Researcher: The target is a response regulator from Lactobacillaceae, possibly just one domain of it, and the binder is a nanobody.

Target sequence: MLNVMIVDDEYMLLRGYRKIIDWAALGLEIKITEQNPLTALLQLQETPIDILISDMNMPELDGPSFVAQAKEIQPEMALIVISGYSDFDYVKAGLKQGAVNYLKKPVDTDELVEALQSAIKHIEKQKNYQQMADLAMQAQTRALLQSTDTQNGKNLMQKL

Starting nanobody: DVQLQASGGGSVQAGGSLRLSCVASQNLSPFTIAGWYRQVPGSQRERVALINDDATLYAGSVEGRFTISRDNAKNSIYLQMNNLKPEDSAVYYCRAGPRNGYWGQGTQVTVSS

Here is the predicted structure of the unmutated complex.
Amino acid sequence: MLNVMIVDDEYMLLRGYRKIIDWAALGLEIKITEQNPLTALLQLQETPIDILISDMNMPELDGPSFVAQAKEIQPEMALIVISGYSDFDYVKAGLKQGAVNYLKKPVDTDELVEALQSAIKHIEKQKNYQQMADLAMQAQTRALLQSTDTQNGKNLMQKL
Amino acid sequence: DVQLQASGGGSVQAGGSLRLSCVASQNLSPFTIAGWYRQVPGSQRERVALINDDATLYAGSVEGRFTISRDNAKNSIYLQMNNLKPEDSAVYYCRAGPRNGYWGQGTQVTVSS
């Protein structure tokens, strides 16, 4: 089950997101909904999040600043941006932080599902890369430990 | 490079109070998150309280008893600890910055029954 965080200063929108799709059917759990982006940053220090869905127009901390700081805390999160209108600066800020999708309000159910499926695919791709890197490191370490030639072992250690 | 100096620890009887201070060598305004952690020998460091601007977050075991605050003019973070219990005994460390931020050296708090 992947953890989702939704940050939007509008309480009724946060309530609405729980109802418009079947999160569990996508393998997702809404772990945190938060109206205050400053509080959301503190919660990110405590709770692992896989997908961050964030509004860009918030009064306590603007969306571009929030998403930049959130990605500093948990760089591996997939980011989905939601905004009432396309503002060039908001689109640019989302792209700078690696947003996998940008949705405009009011959020269309099909577009939200597509954005979530894209985020899941992005997360799976990153996990596969990490697994392949770990396997390569294990194989390189095993070769070093199995070396019967001290000179070959020294050469391999220098490459690391 | 930011250096953090923690102070204010000491020995106190259960039910007592202490105030920890953490002074930074540079302005803390560039740091979005600061906080206090504690460690008992043989255990991992645990988060006690976090602050950014006006938002705070507390560990459940200290909520209602501890208060974190920040004074940017003095480059300082404080932890007011009230109604102390023996299980609060630990080395307390301050921290500033995101996940790979800066740490203080720690200050010992000992609460006797």

What is the site like?

Modeller: It is mostly helical, with hydrophobic side chains beside polar and acidic ones. All structures and binding effects here are predictions, and none are measured. Numbering runs sequentially along each chain, without an antibody scheme.

The binder's Ile33 in CDR1 and Leu50, Asn52, Ala55 and Leu57 in CDR2 cover a patch around the target's Leu38 and Leu42. Its framework Arg47 forms a salt bridge with the target's Glu46.

Researcher: The first mutant changes binder Phe31 to Leu in CDR1 and Pro98 to Ser in CDR3. Phe31 has no steady contact, and Pro98 grazes the target's Gln45 and Glu72. How does it fare?

Modeller: It ranks far better and becomes the parent sequence, the design that subsequent changes build on. The backbones of Ser98 and Gly97 now hydrogen-bond to Gln45, binder Tyr37 bonds to Glu46, and Leu31 brushes the target's Leu38 and Gln69. Removing proline frees a backbone NH and relaxes the loop, which may help, though neither change is isolated.

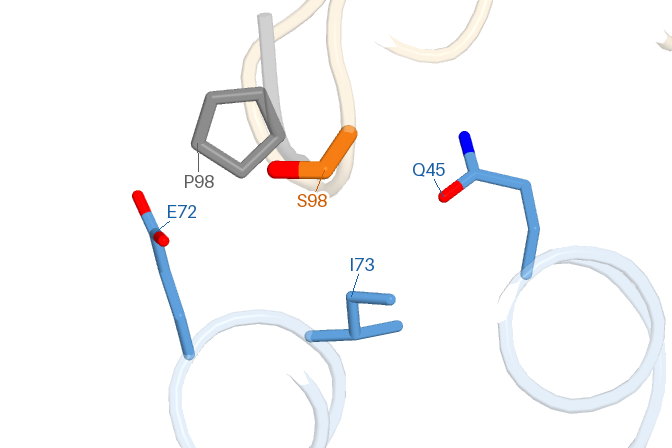
Pro98 to Ser beside Gln45, Glu72 and Ile73, with the old side chain gray, the new one orange and target residues blue. Each close-up shows one of several predicted models, with close polar atoms joined by dashes; a bond that most other predictions lack is treated as absent in the text.

Researcher: What about Thr32 to Val with Asn52 to Leu? Thr32 makes no lasting contact, while Asn52 rests on the target's Leu42.

Modeller: The calculation strongly disfavors the pair and finds no reliable binding arrangement, so the parent sequence stays. Both changes remove polar groups, but either could be responsible.

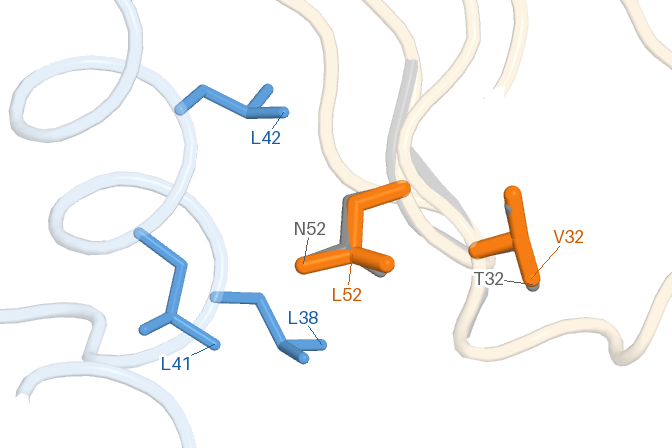
Asn52 to Leu and Thr32 to Val, laid onto the earlier pose near target Leu38, Leu41 and Leu42.

Researcher: Ile33 lies against the target's Leu41, Leu42 and Gln45, and Ser98 has its backbone bond to Gln45. Suppose we change Ile33 to Met and Ser98 to Ile?

Modeller: That mutant ranks far worse, with no trustworthy placement, and is dropped. Reshaping two contact residues together may spoil the fit.

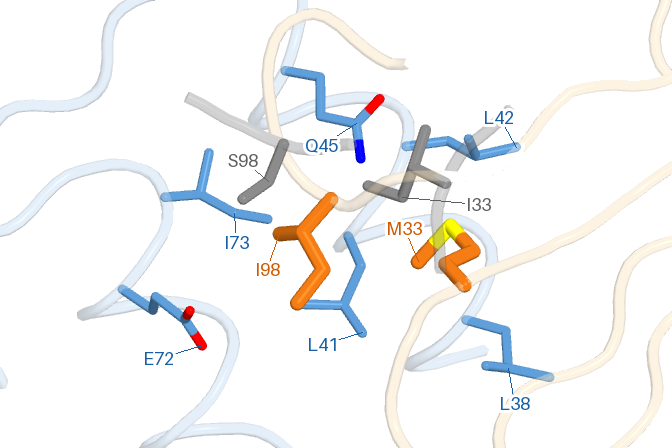
Ile33 to Met and Ser98 to Ile, with target residues including Leu42, Gln45 and Ile73.

Researcher: And Asn52 to His with Arg99 to Tyr, in CDR3? The old residues touch the target's Leu42 and Pro75, respectively.

Modeller: A much weaker binder is expected, so neither is kept. The complex is too uncertain to show whether either ring gets in the way.

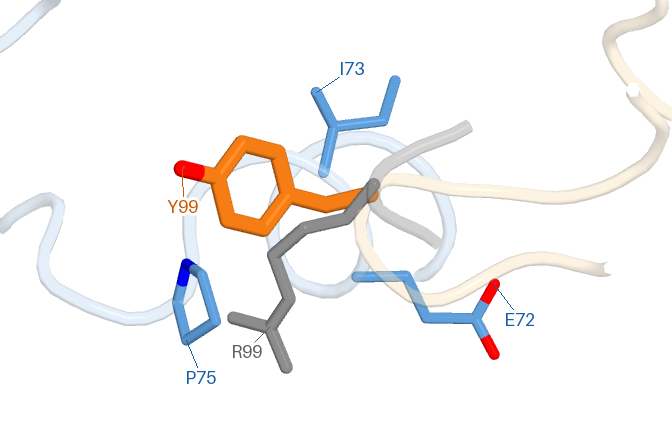
Arg99 to Tyr near target Glu72, Ile73 and Pro75.

Researcher: Next is Ala34 to Met in CDR1 with Leu50 to Ala. Ala34 has no steady contact, whereas Leu50 meets the target's Leu42, Gln45 and Glu46.

Modeller: This is expected to enhance affinity, and both changes enter the parent sequence. Met34 stays off the target, and Ala50 touches only Leu42. Binder Arg47 gains hydrogen bonds to the Leu42 backbone and to Gln45. A smaller residue at 50 plausibly makes room for it, although Met34 could contribute from within the nanobody.

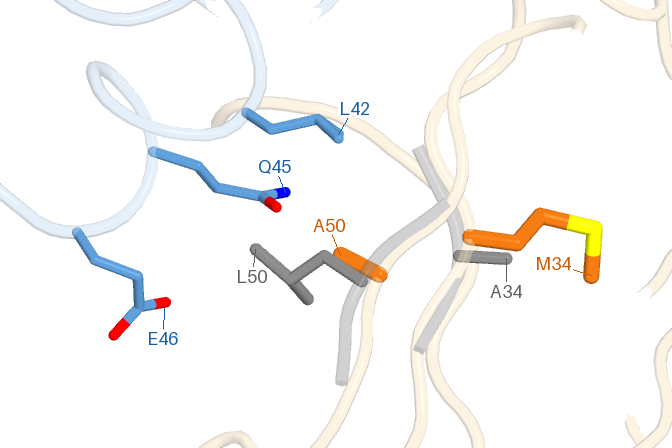
Leu50 to Ala and Ala34 to Met, with target Leu42, Gln45 and Glu46.

Researcher: Asn52 now contacts the target's Leu38 and Leu42 and bonds to the Leu38 backbone. Arg95, in CDR3, skims Gln45 and Glu46. What do Asn52 to Ser and Arg95 to Gln do?

Modeller: They are predicted to be very harmful together and are discarded. No dependable pose emerges. Serine may cover the leucines too poorly, but its effect cannot be separated from that of Gln95.

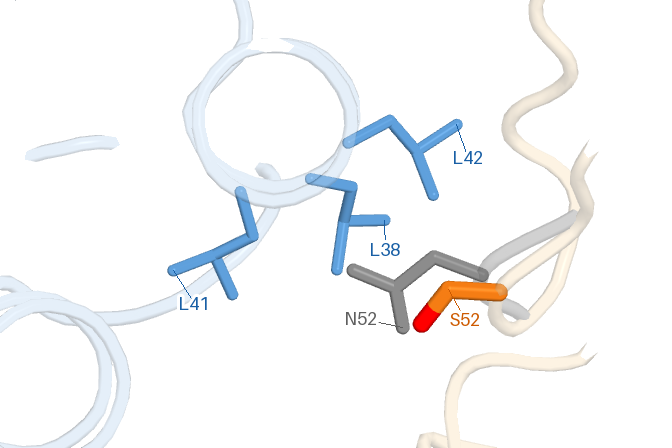
Asn52 to Ser, laid onto the earlier pose beside target Leu38, Leu41 and Leu42.

Researcher: How about Leu31 to Val with Ser98 to Val? Leu31 brushes the target's Leu38 and Gln69, while Ser98 bonds to Gln45 and leans on Ile73.

Modeller: The mutant ranks far below the parent sequence, which stands. Its placement is unreliable, so I can only suggest that valine, branching next to the backbone, constrains one of the loops unfavorably.

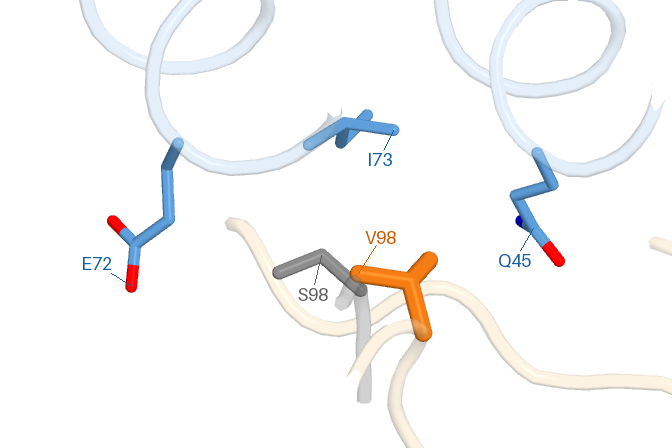
Ser98 to Val near target Gln45, Glu72 and Ile73.

Researcher: What about Asn52 to Leu alone? It replaces the residue that touches the target's Leu38 and Leu42 and bonds to the Leu38 backbone.

Modeller: The calculation favors it, and it joins the parent sequence. Leu52 gives up the hydrogen bond but nestles against Leu38, Leu41 and Leu42, while Ile33 loses Leu41. Hydrophobic contact appears to be worth more here than that bond. The earlier Leu52 mutant may have suffered from Val32, or from lacking Met34 and Ala50.

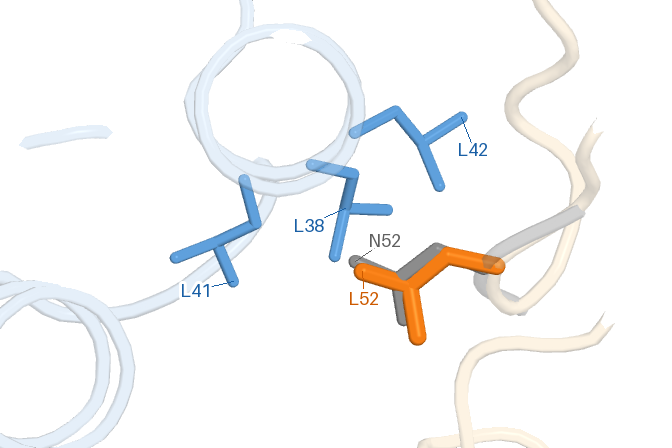
Asn52 to Leu beside target Leu38, Leu41 and Leu42.

Researcher: Now take Ala50 to Leu and Ser98 to Pro, both starting residues. Ala50 just reaches the target's Leu42, and Ser98 engages Gln45 and Ile73.

Modeller: The pair is expected to reduce affinity sharply and is not kept. Leu50 touches Leu42 and Gln45, but Pro98 makes no steady contact. Arg47 loses its bonds to Leu42 and Gln45, and Gly97 its bond to Gln45. Arg95 gains one to Gln45, apparently too little to compensate.

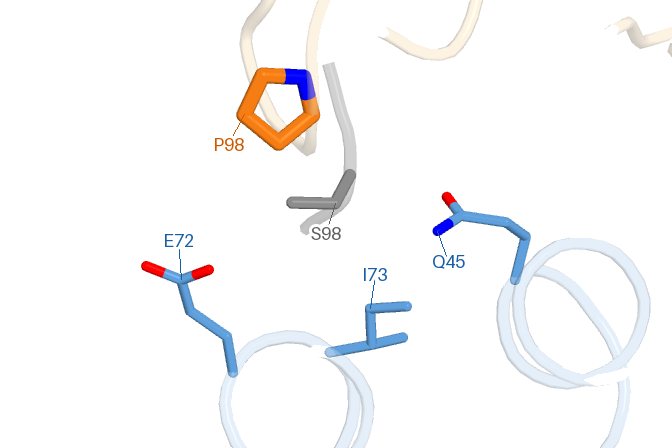
Ser98 to Pro with target Gln45, Glu72 and Ile73.

Researcher: Gly101 in CDR3 has no regular contact with the target. What happens with Gly101 to Ala?

Modeller: It ranks far worse, so glycine stays. Ala101 makes no steady contact either, yet the binder shifts: Ile33 trades Leu42 and Gln45 for Leu41, and Tyr37 loses its bond to Glu46. Glycine may permit a loop shape that alanine cannot easily adopt.

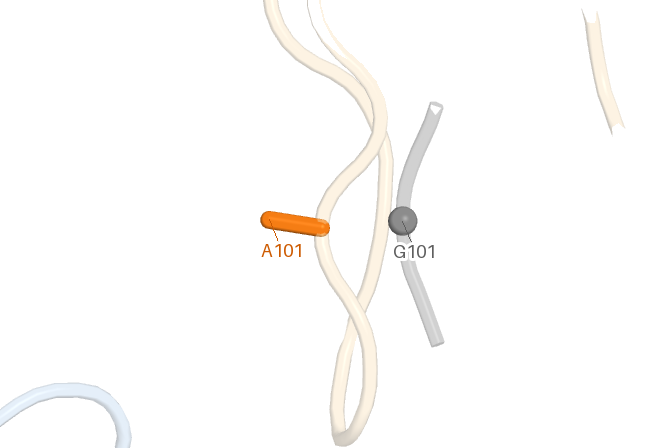
Gly101 to Ala, with no target residue close enough to be drawn.

Researcher: And Ser98 to Val alone, where serine has the backbone bond to the target's Gln45 and the contact with Ile73?

Modeller: That is strongly disfavored, and serine is retained. Val98 lies against Glu72 and Ile73, but the bond to Gln45 is gone. The branched side chain probably displaces the backbone, and the added hydrophobic contact does not seem to repay that.

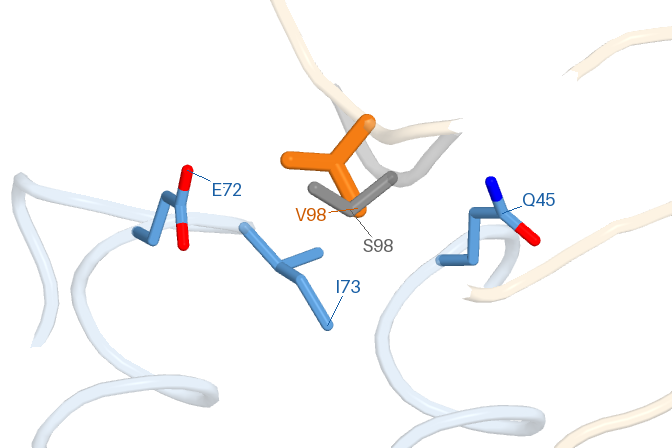
Ser98 to Val beside target Gln45, Glu72 and Ile73.

Researcher: Ala50 and its CDR2 neighbor Ile51 both touch the target's Leu42 only lightly. What of Ala50 to Phe with Ile51 to Val?

Modeller: This mutant is expected to be a far weaker binder and is set aside. Phe50 sits on Leu42, Val51 loses contact, and the pose moves. Arg47 loses its bond to the Leu42 backbone, and Ile33 leaves Gln45. The ring may be too bulky, though Val51 could share the blame.

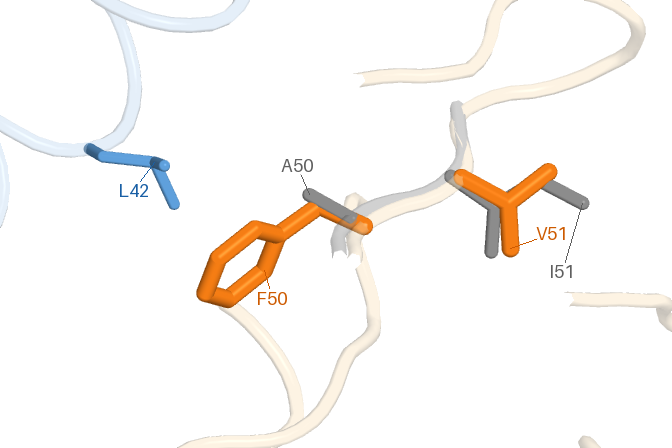
Ala50 to Phe and Ile51 to Val near target Leu42, with the old binder laid onto the new pose.

Researcher: Then Ala50 to Val with Thr56 to Arg, also in CDR2? Both old residues graze the target's Leu42.

Modeller: The prediction is again very harmful, leaving the parent sequence unchanged. Val50 meets Leu38 and Leu42, and Arg56 brushes Leu38, but the binder shifts and Ile33 comes off Leu42 and Gln45. This fits a preference for a small residue at 50, without clearing Arg56.

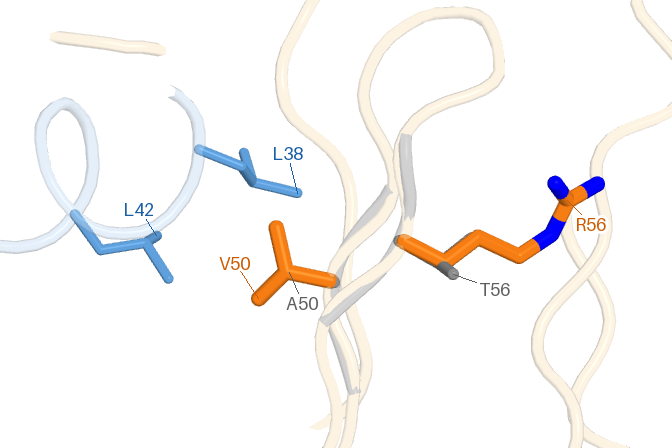
Ala50 to Val and Thr56 to Arg near target Leu38 and Leu42, with the old binder laid onto the new pose.

Researcher: Consider Arg95 to Val and Ser98 to Thr. Arg95 skims the target's Gln45 and Glu46, and Ser98 holds Gln45 and Ile73.

Modeller: It ranks much worse and is dropped. Thr98 keeps the backbone bond but loses Ile73, and Val95 grazes Leu42. The pose shifts, costing Arg47 its bonds to Leu42 and Gln45. Either branched residue might be distorting CDR3.

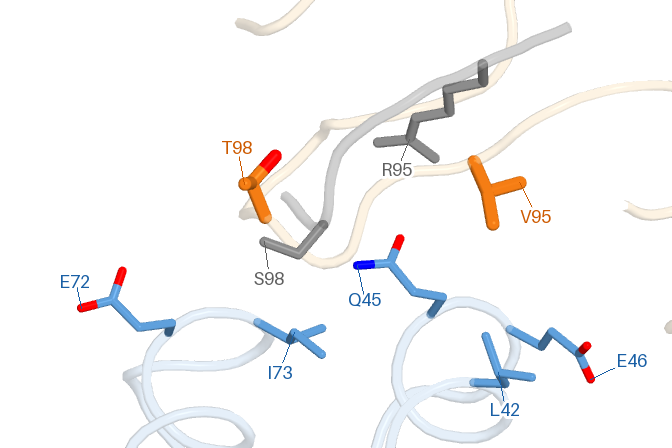
Ser98 to Thr and Arg95 to Val, with target residues including Leu42, Gln45 and Ile73.

Researcher: What about Ile51 to Asn with Arg95 to Lys? Ile51 is at the fringe of the target's Leu42, and Arg95 at that of Gln45 and Glu46.

Modeller: The pair is predicted to be harmless, ranking about the same, so the parent sequence stays. Asn51 and Lys95 make only glancing contact, with Leu42 and Gln45 respectively. Tyr37 loses its bond to Glu46, which suggests that bond is dispensable.

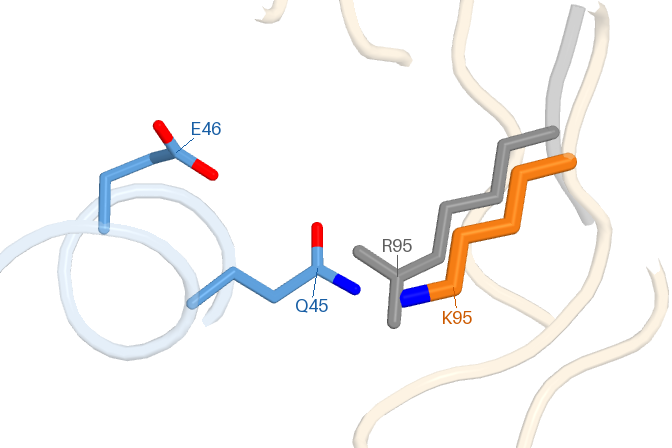
Arg95 to Lys near target Gln45 and Glu46.

Researcher: Ile33 rests on the target's Leu42 and Gln45, and Ala55 on Leu38. How do Ile33 to Val and Ala55 to Val fare?

Modeller: A large drop in affinity is expected, and neither is adopted. Val33 keeps the same partners, and Val55 adds Thr39, but Ser98 loses both Gln45 and Ile73. A small change in seating may carry across to CDR3, though the contacts do not show which valine is responsible.

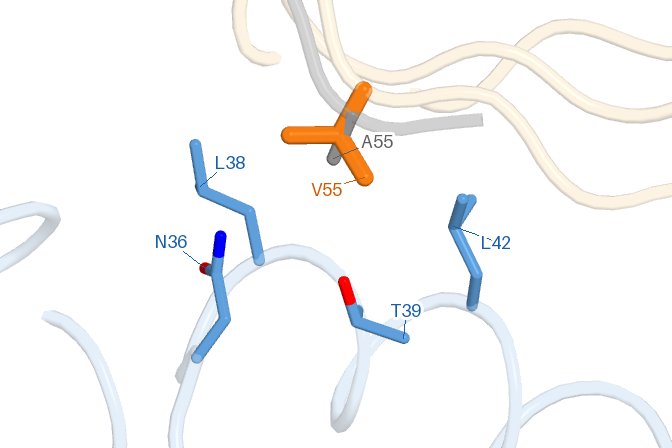
Ala55 to Val with target Asn36, Leu38, Thr39 and Leu42.

Researcher: And Arg95 to Ser with Asn100 to Pro, both in CDR3? Arg95 skims the target's Gln45 and Glu46, and Asn100 has no steady partner.

Modeller: This mutant ranks better and becomes the parent sequence. Ser95 makes no steady contact, Pro100 only grazes Gln45, and the bond from Tyr37 to Glu46 disappears. The contacts do not explain the gain. Proline might stiffen the loop in a useful shape, or serine might relieve crowding.

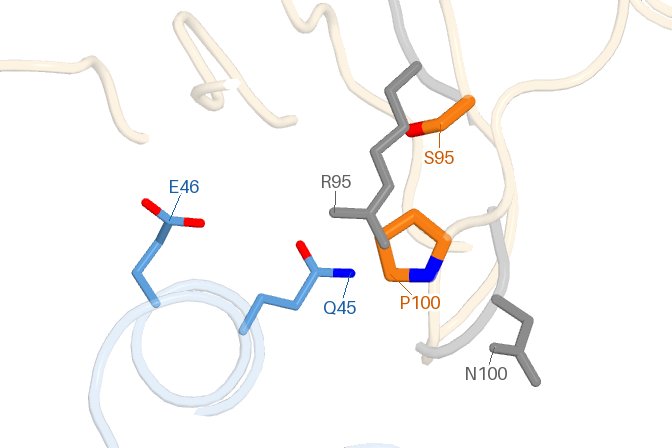
Arg95 to Ser and Asn100 to Pro near target Gln45 and Glu46.

Researcher: Leu31 now sits against the target's Leu61, and Leu57 against Thr39, Leu42 and Gln43. What about Leu31 to Ile with Leu57 to Glu?

Modeller: The calculation disfavors the pair, so both leucines stay. Ile31 loses Leu61 and only brushes Gln69, while Glu57 retains just Leu42. Both lose packing, and a charge beside Leu42 is probably unwelcome.

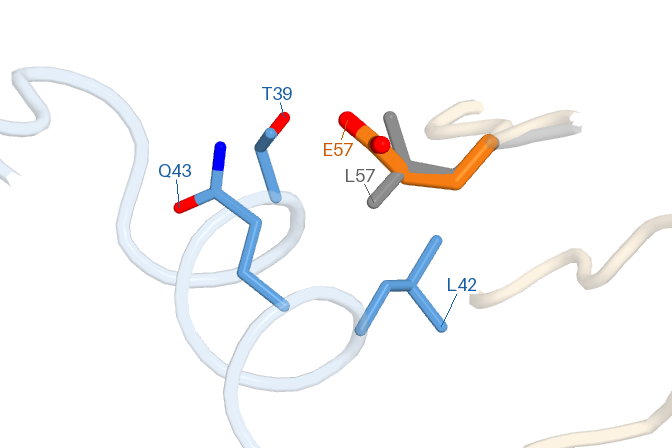
Leu57 to Glu with target Thr39, Leu42 and Gln43.

Researcher: Which design ranks best overall?

Modeller: The one carrying Leu31, Met34, Ala50, Leu52, Ser95, Ser98 and Pro100. It ranks far better than the start, and its predicted interface is confident.

Final nanobody: DVQLQASGGGSVQAGGSLRLSCVASQNLSPLTIMGWYRQVPGSQRERVAAILDDATLYAGSVEGRFTISRDNAKNSIYLQMNNLKPEDSAVYYCSAGSRPGYWGQGTQVTVSS

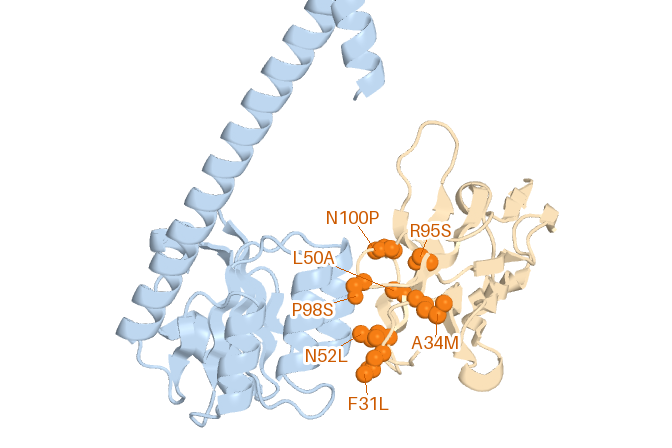
The whole final complex, with the target pale blue, the binder pale orange and side chains that differ from the start as orange spheres.

Researcher: So what does this target want from a binder?

Modeller: The predictions favor aliphatic cover for the target's Leu38, Leu41 and Leu42, supplied by the binder's Ile33, Leu52, Ala55 and Leu57, with Leu31 reaching Leu61. They also favor polar anchors. Arg47 pairs with the target's Glu46 and bonds to Gln45 and the Leu42 backbone, apparently helped by a small residue at 50. The backbones of Gly97 and Ser98 hold Gln45, Ser98 also bonds to Glu72, and Arg99 lies against Ile73 and Pro75.

The clearest things to avoid, each shown by a single change, are valine at 98 and alanine in place of Gly101. Paired changes also argue, less directly, against bulk at 50, proline or other branched residues at 98, and an acid at 57. Extra contact is not favored when it unseats the binder or breaks the hydrogen bonds to Gln45.